The target is a serine hydrolase from Conchiformibius steedae.

Target sequence: MPMFDDGATLLLLDDAAQSQEWMRLWARAYPETWYGCVDAADGLARMQEACAKSHGDLAVVAQGGAAAAVVSWWNNADWRTQQRTKAVIVCAPDDYQHCLQTVRFSCRTAWVCRADHAEIWRSDAEAAGARVLIPAPADAPQARGQWHWGMQLLAEMLDYG

Starting nanobody, numbered sequentially along the chain: QVQLVESGGGLVQAGGSLRLSCTASGRTSSIKQMAWFRQAPGKEREFLATVYRPIGPPYYMDSVKGRFTISRDKGKNTVYLQMDSLKPEDTAVYYCTASEGYLDDYDYWGQGTQVTVSS

Computed backbone of the complex, before any changes:
């Protein structure tokens, strides 16, 4: 069997209000990527369009305000779309939102938090079926560059999925 | 055991391009990532770029970002290193590596291929 089969599509959802360089770098570096800056007003529709244009398995990575779009999308997705989704990674927004109170992820889901914000998310994230992860400061998404720790996390989550 | 074979090295003028290939054979099912290193004369080995077996972006060192592109050949056990805008300081032996984990512990090494960039 070939080691590198056709891969899944990587959906990258950036915060329209506060986009991050590392997400743009990821989108440039990996050809099977859909990248979009989304906000709460159109996030669901943007996710639905991205899924319709993609084939195969999905991995979803979102940051900041895009978190609400991912949750809304998951709650509106049919079971086939949910089955295609093998991993969800959300870099939590700085401000707490109540978006997680109505969702339960059925795939491997990581809620990546700053240490000083992890406790405000923990109960809701765990109830939603997500694991709270707190990277060391050098591994945090905003540190700089390509967010290497995040690439390693993504690869590990898909290897178990 | 895993065997790695590099090819595509050679002599090129500054500003030129080369494409290196690396094919893995043997018990490749345990391999989680493949990477490129180089070693210039009198220098320590330098990590350049890696790709992970599942989907996801490749990772690059700053020194080659924008000029070098690592890619995988879908359906094969092969990775490539496309090297553009080559400089004399890129002269080195280039090594393909593979790891059974996602951390920086590279278990298997090829024999290397020479790249020489003339001014």
């Amino acid at each position: 069997m070939p080691m590198f089969d056709d891969g899944a599509t990587l959906l990258l959802l950036d915060d329209a209000a506060q986009s991050q360089e590392w997400m743009r770098l990821w989108a440039r570096a990996y050809p099977e990527t859909w990248y979009g800056c989304v906000d709460a007003a159109d996030g669901l529709a943007r996710m639905q369009e991205a899924c319709a244009k993609s084939h195969g398995d999905l991995a979803v990575v979102a940051q900041g305000g895009a978190a609400a779009a991912v949750v809304s999308w998951w709650n509106n997705a049919d079971w086939r779309t949910q089955q295609r989704t093998k991993a969800v990674i959300v870099c939590a927004p700085d401000d707490y939102q109540h978006c997680l109170q109505t969702v339960r992820f059925s795939c491997r889901t990581a809620w990546v938090c700053r240490a000083d914000h992890a406790e405000i998310w923990r109960s809701d994230a765990e109830a939603a079926g997500a694991r709270v992860l707190i990277p060391a400061p050098a591994d945090a998404p905003q540190a700089r560059g390509q967010w290497h720790w995040g690439m390693q996390l993504l690869a590990e989550m898909l290897d178990y999925g | 055991q895993v065997q790695l074979v590099e090819s595509g090295g050679g002599l090129v003028q500054a500003g030129g391009s080369l494409r290196l290939s690396c094919t893995a054979s043997g018990r490749t099912s345990s391999i989680k990532q493949m990477a490129w290193f180089r070693q210039a004369p009198g220098k320590e080995r330098e990590f350049l770029a890696t790709v992970y077996r599942p989907i996801g972006p490749p990772y690059y060192m700053d020194s080659v970002k924008g000029r070098f592109t690592i890619s995988r050949d879908k359906g094969k056990n092969t990775v490539y290193l496309q090297m553009d805008s080559l400089k004399p300081e890129d002269t080195a032996v280039y090594y393909c590596t593979a790891s059974e984990g996602y951390l920086d512990d590279y278990d298997y090494w090829g024999q290397g291929t020479q790249v020489t960039v003339s001014s």

All structures and binding effects described here are predicted by computation, not measured in a laboratory.

## Variant 1: R53L

With R53L in the binder's CDR2, computed binding falls sharply. Arg53 lies against target Met3 and hydrogen-bonds to its backbone, whereas the leucine variant finds no reliable binding position. Leucine's side chain cannot donate that bond, which may explain the loss. Arg53 stays.

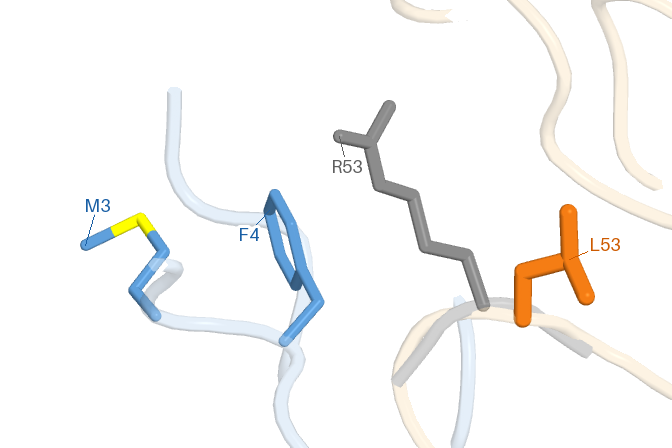
R53L near target Met3 and Phe4, with the old side chain in gray, the new one in orange and target residues in blue. The close-ups each come from a single predicted structure, whose polar contacts are dashed; a bond that most other predictions lack is treated as absent in the text.

## Variant 2: P57M

The CDR2 substitution P57M improves the modelled interface. Proline touches target Trp26 and Met151; methionine keeps both and reaches Tyr30. A longer, flexible side chain probably fills this aromatic, nonpolar patch better. Nearby, binder Arg53 gains a backbone hydrogen bond with target Asp5. This becomes the best design so far.

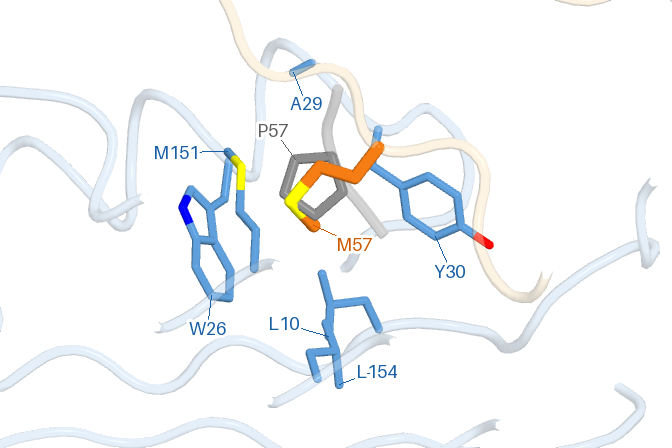
P57M beside target Trp26, Tyr30 and Met151.

## Variant 3: Y52L

Y52L, also in CDR2, is predicted to bind more weakly than the best design so far. Leucine retains tyrosine's contacts with target Gln152 and Ala155 and adds Met151, but loses the hydrogen bond to His148. Nonpolar contact seems only a partial replacement for the ring and hydroxyl, and Tyr52 is kept.

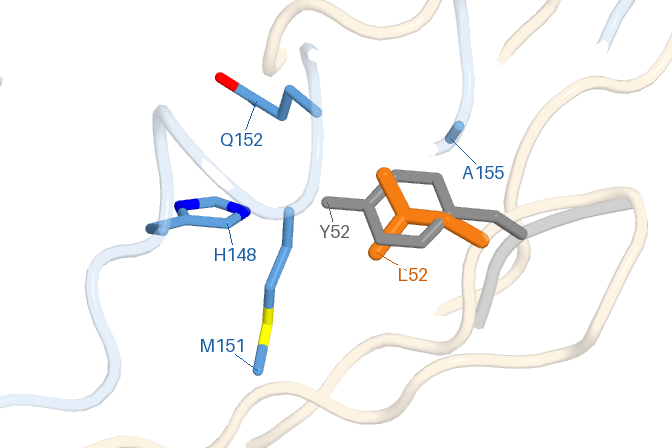
Y52L among target His148, Met151, Gln152 and Ala155.

## Variant 4: T50V and P58R

Combining T50V and P58R in CDR2 makes the modelled interface deteriorate badly. Thr50 only grazes target His148 and Pro58 rests on target Ala29, yet the variant has no dependable docked structure. Removing a hydroxyl or replacing a rigid proline with a large charged residue could disturb the loop, but the effects cannot be separated. Both are dropped.

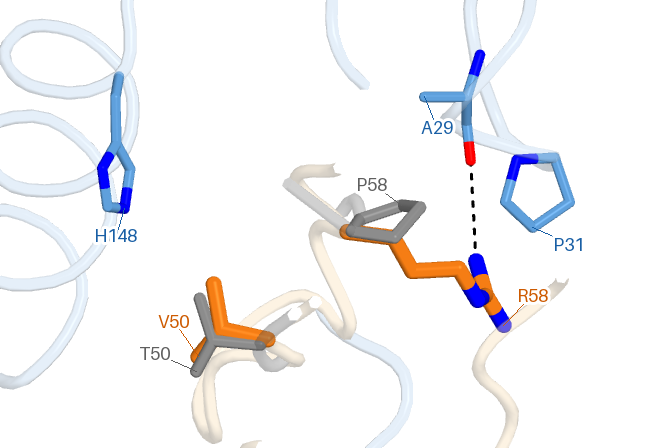
T50V and P58R with target Ala29, Pro31 and His148.

## Variant 5: Y59F

Computed binding goes down steeply with Y59F in CDR2. Phenylalanine meets the same target residues as tyrosine: Gln146, His148 and Met151. Elsewhere, binder Arg53 loses its backbone bond with target Asp5, and binder Ala24 leaves target Met3. The local contacts do not explain why removing one hydroxyl costs so much. Tyr59 stays.

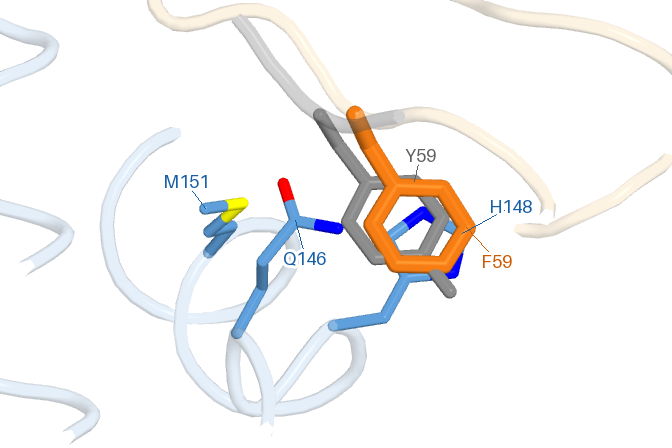
Y59F against target Gln146, His148 and Met151.

## Variant 6: Y59E

At the same position, Y59E is predicted to bind more weakly. Glutamate touches target His148 and Met151 and hydrogen-bonds to His148, as binder Asp104 now also does. However, it loses contact with target Gln146, and the bonds from binder Tyr52 to His148 and binder Tyr60 to Gln146 disappear. The new bonds apparently fail to replace the old network, and the substitution is discarded.

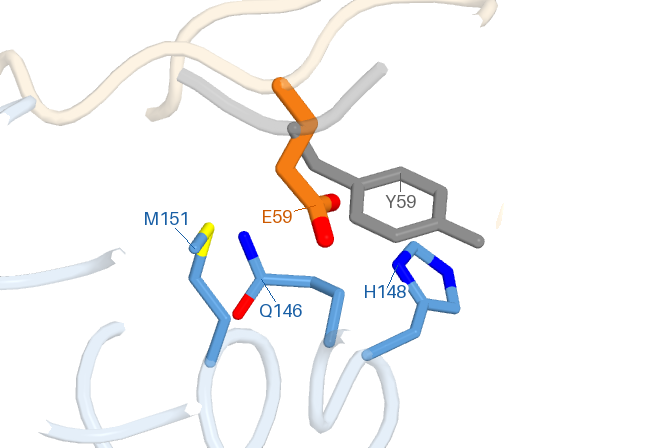
Y59E with target Gln146, His148 and Met151.

## Variant 7: I31L

The modelled interface deteriorates with I31L in CDR1. Both isomers touch target Met3, but with leucine, binder Ala24 and Thr28 no longer do, and binder Arg53 loses its bond with target Asp5. Despite gains elsewhere, the different branching may loosen the fit around Met3. Ile31 is retained.

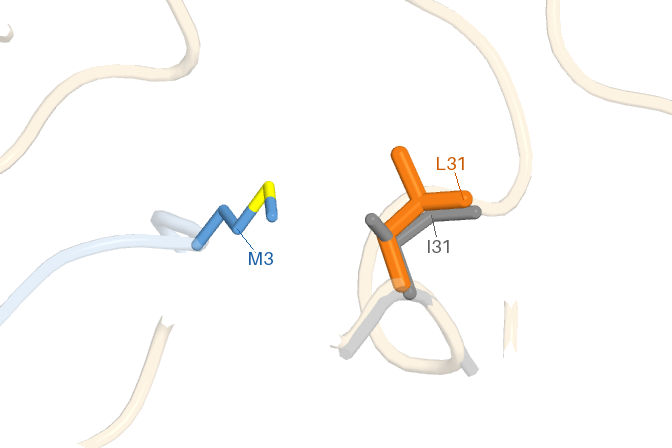
I31L next to target Met3.

## Variant 8: Y52D

Y52D in CDR2 lowers computed binding drastically. Tyrosine's contacts with target His148, Gln152 and Ala155 give way to a complex that cannot be modelled with confidence. Aspartate is probably too short, and its charge poorly suited to this partly nonpolar helix surface. It is not kept.

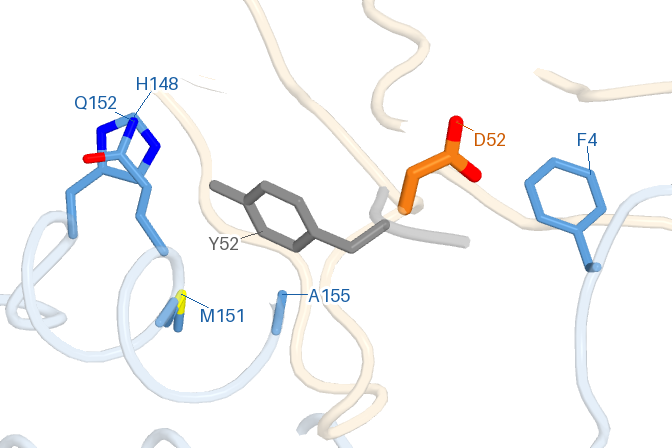
Y52D laid onto the earlier design's pose, near target His148, Gln152 and Ala155.

## Variant 9: Y52V

The Y52V variant is predicted to bind far more weakly. It too lacks a trustworthy placement on the target. Valine is uncharged, so charge alone is unlikely to explain the losses here. Since leucine costs less, reach toward the target's helix appears to matter. Tyr52 remains.

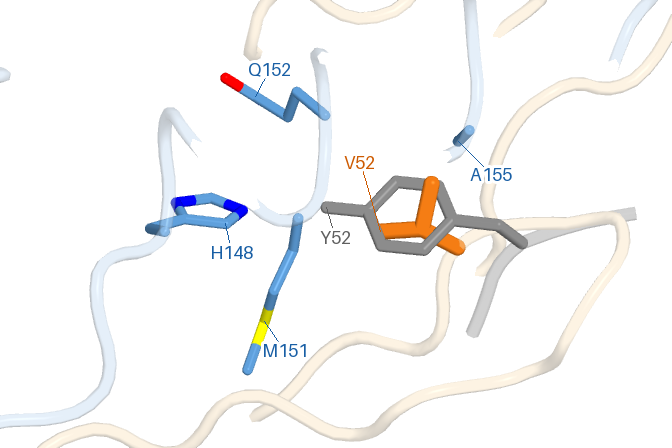
Y52V facing target His148, Met151, Gln152 and Ala155.

## Variant 10: G56P

With G56P in CDR2, computed binding goes up. Glycine only brushes target Tyr30, while proline sits against both Tyr30 and Pro31. Binder Ile55 gains target Leu154, and binder Met57 takes over target Ala29 from binder Pro58. Proline plausibly adds nonpolar surface while stiffening the loop. The best design so far now carries P57M and G56P.

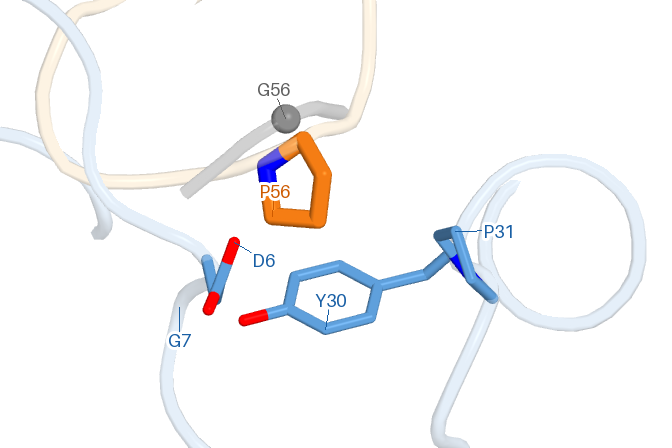
G56P beside target Tyr30 and Pro31.

## Variant 11: M34Y and Y59Q

Pairing M34Y in CDR1 with Y59Q in CDR2 causes a large drop in computed binding. Met34 touches target Met3 and Phe4, whereas tyrosine makes no lasting contact, and binder Arg53 loses its bonds to target Met3 and Asp5. Gln59 hydrogen-bonds to target His148 but gives up Gln146. The bulky Tyr34 may crowd the target's N-terminal segment, though either substitution could be responsible. Neither is kept.

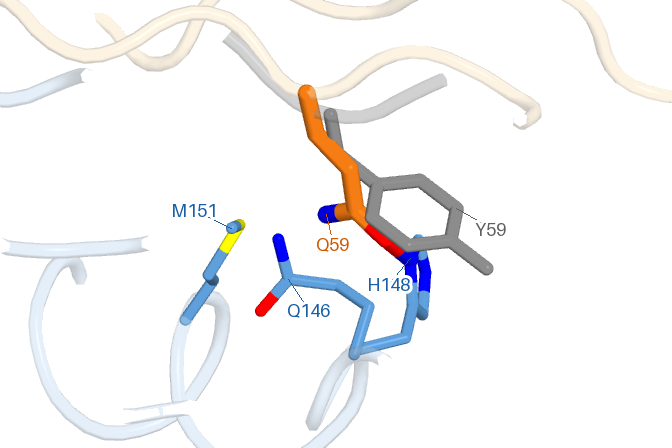
Y59Q with target Gln146, His148 and Met151.

## Variant 12: Y52H and R53Y

The modelled interface deteriorates severely with Y52H and R53Y in CDR2. Histidine keeps only target Ala155, losing His148, Met151 and Gln152. Tyr53 holds no stable contact, where arginine hydrogen-bonds to the backbone of target Pro2, Met3 and Asp5. Binder Met34 also leaves target Met3 and Phe4. Two anchors seem to be disrupted at once, with unknown shares of the cost, and both substitutions are dropped.

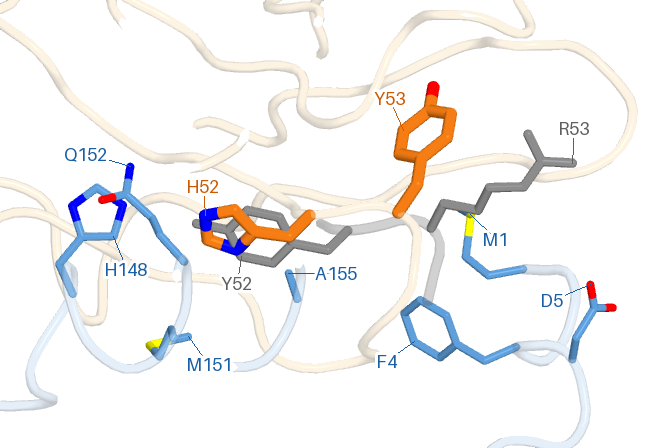
Y52H and R53Y near target Phe4, Asp5, His148 and Ala155.

## Variant 13: Y52S

Y52S in CDR2 is predicted to bind much more weakly. Serine just skims target Phe4 and Ala155, with no bond to His148. A hydroxyl appears to be of little use without the ring that extends it and covers the target's helix. Tyr52 stays.

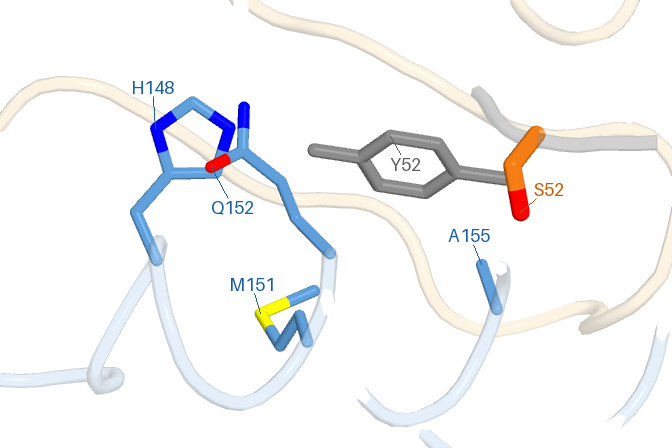
Y52S opposite target His148, Met151, Gln152 and Ala155.

## Variant 14: P56G and M57I

Computed binding goes down heavily when P56G and M57I are combined in CDR2. Glycine gives up proline's close fit with target Tyr30 and Pro31. Isoleucine keeps target Trp26 and Met151 but misses Ala29 and Tyr30. The reversion removes an earlier gain, and the shorter, branched isoleucine probably adds to the loss. Pro56 and Met57 are retained.

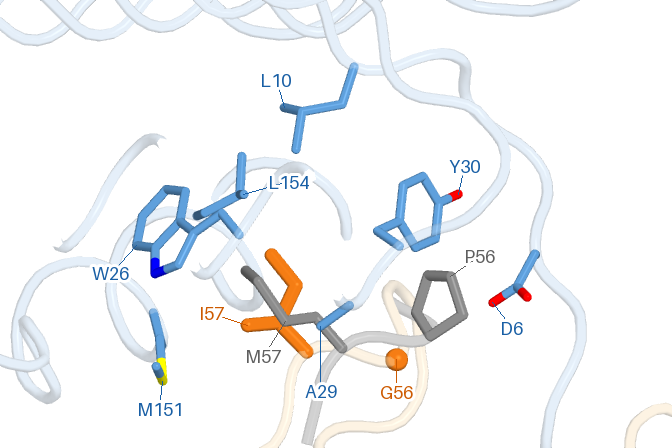
P56G and M57I by target Trp26, Ala29, Tyr30 and Met151.

## Variant 15: Y102F and L103F

With Y102F and L103F in CDR3, the nanobody is predicted to bind more tightly. Phe102 loses tyrosine's hydrogen bond to target Asp159 but keeps its backbone bond to Gln152 and its contacts with Ala155, Glu156 and Asp159. Leu103 has no persistent contact, whereas Phe103 lies against target Trp149, Gln152 and Glu156. The added aromatic surface is a plausible source of the gain, although neither substitution is tested alone. Both are carried forward.

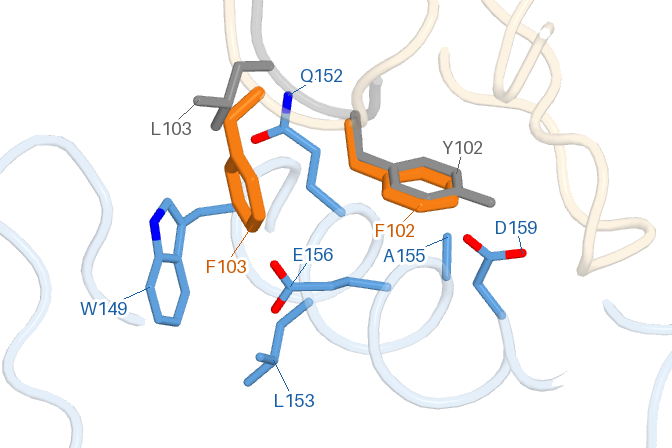
Y102F and L103F along target Trp149, Gln152, Glu156 and Asp159.

## The resulting design

The best design overall carries G56P, P57M, Y102F and L103F. It is predicted to bind far more tightly than the starting nanobody, with a confidently modelled interface.

Final sequence: QVQLVESGGGLVQAGGSLRLSCTASGRTSSIKQMAWFRQAPGKEREFLATVYRPIPMPYYMDSVKGRFTISRDKGKNTVYLQMDSLKPEDTAVYYCTASEGFFDDYDYWGQGTQVTVSS

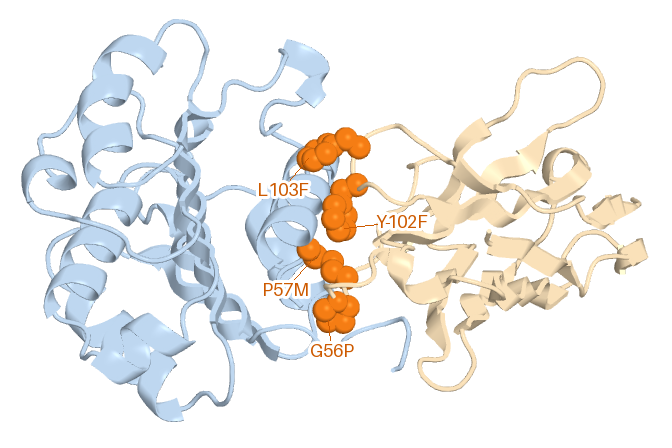
The final complex, with the target in pale blue, the binder in pale orange and side chains that differ from the start as orange spheres.

## What the predictions favor

Along the target's helix from His148 to Leu158, the predictions favor aromatic binder residues: tyrosine at 52 and 59, and phenylalanines together at 102 and 103. Against target Trp26, Ala29, Tyr30 and Pro31, they favor a rigid proline at binder position 56 followed by a long, nonpolar methionine at 57. Around target Met3 to Asp5, they favor keeping binder Arg53 for its hydrogen bonds to the backbone, with Ile31 and Met34 supplying nonpolar contact.

The substitutions to avoid are short or charged residues at binder position 52 and leucine at 53. Even conservative ones, such as Y59F and I31L, lower computed binding. The modelled gains come where nonpolar side chains extend sparse contacts while Tyr52, Arg53 and Tyr59 stay in place.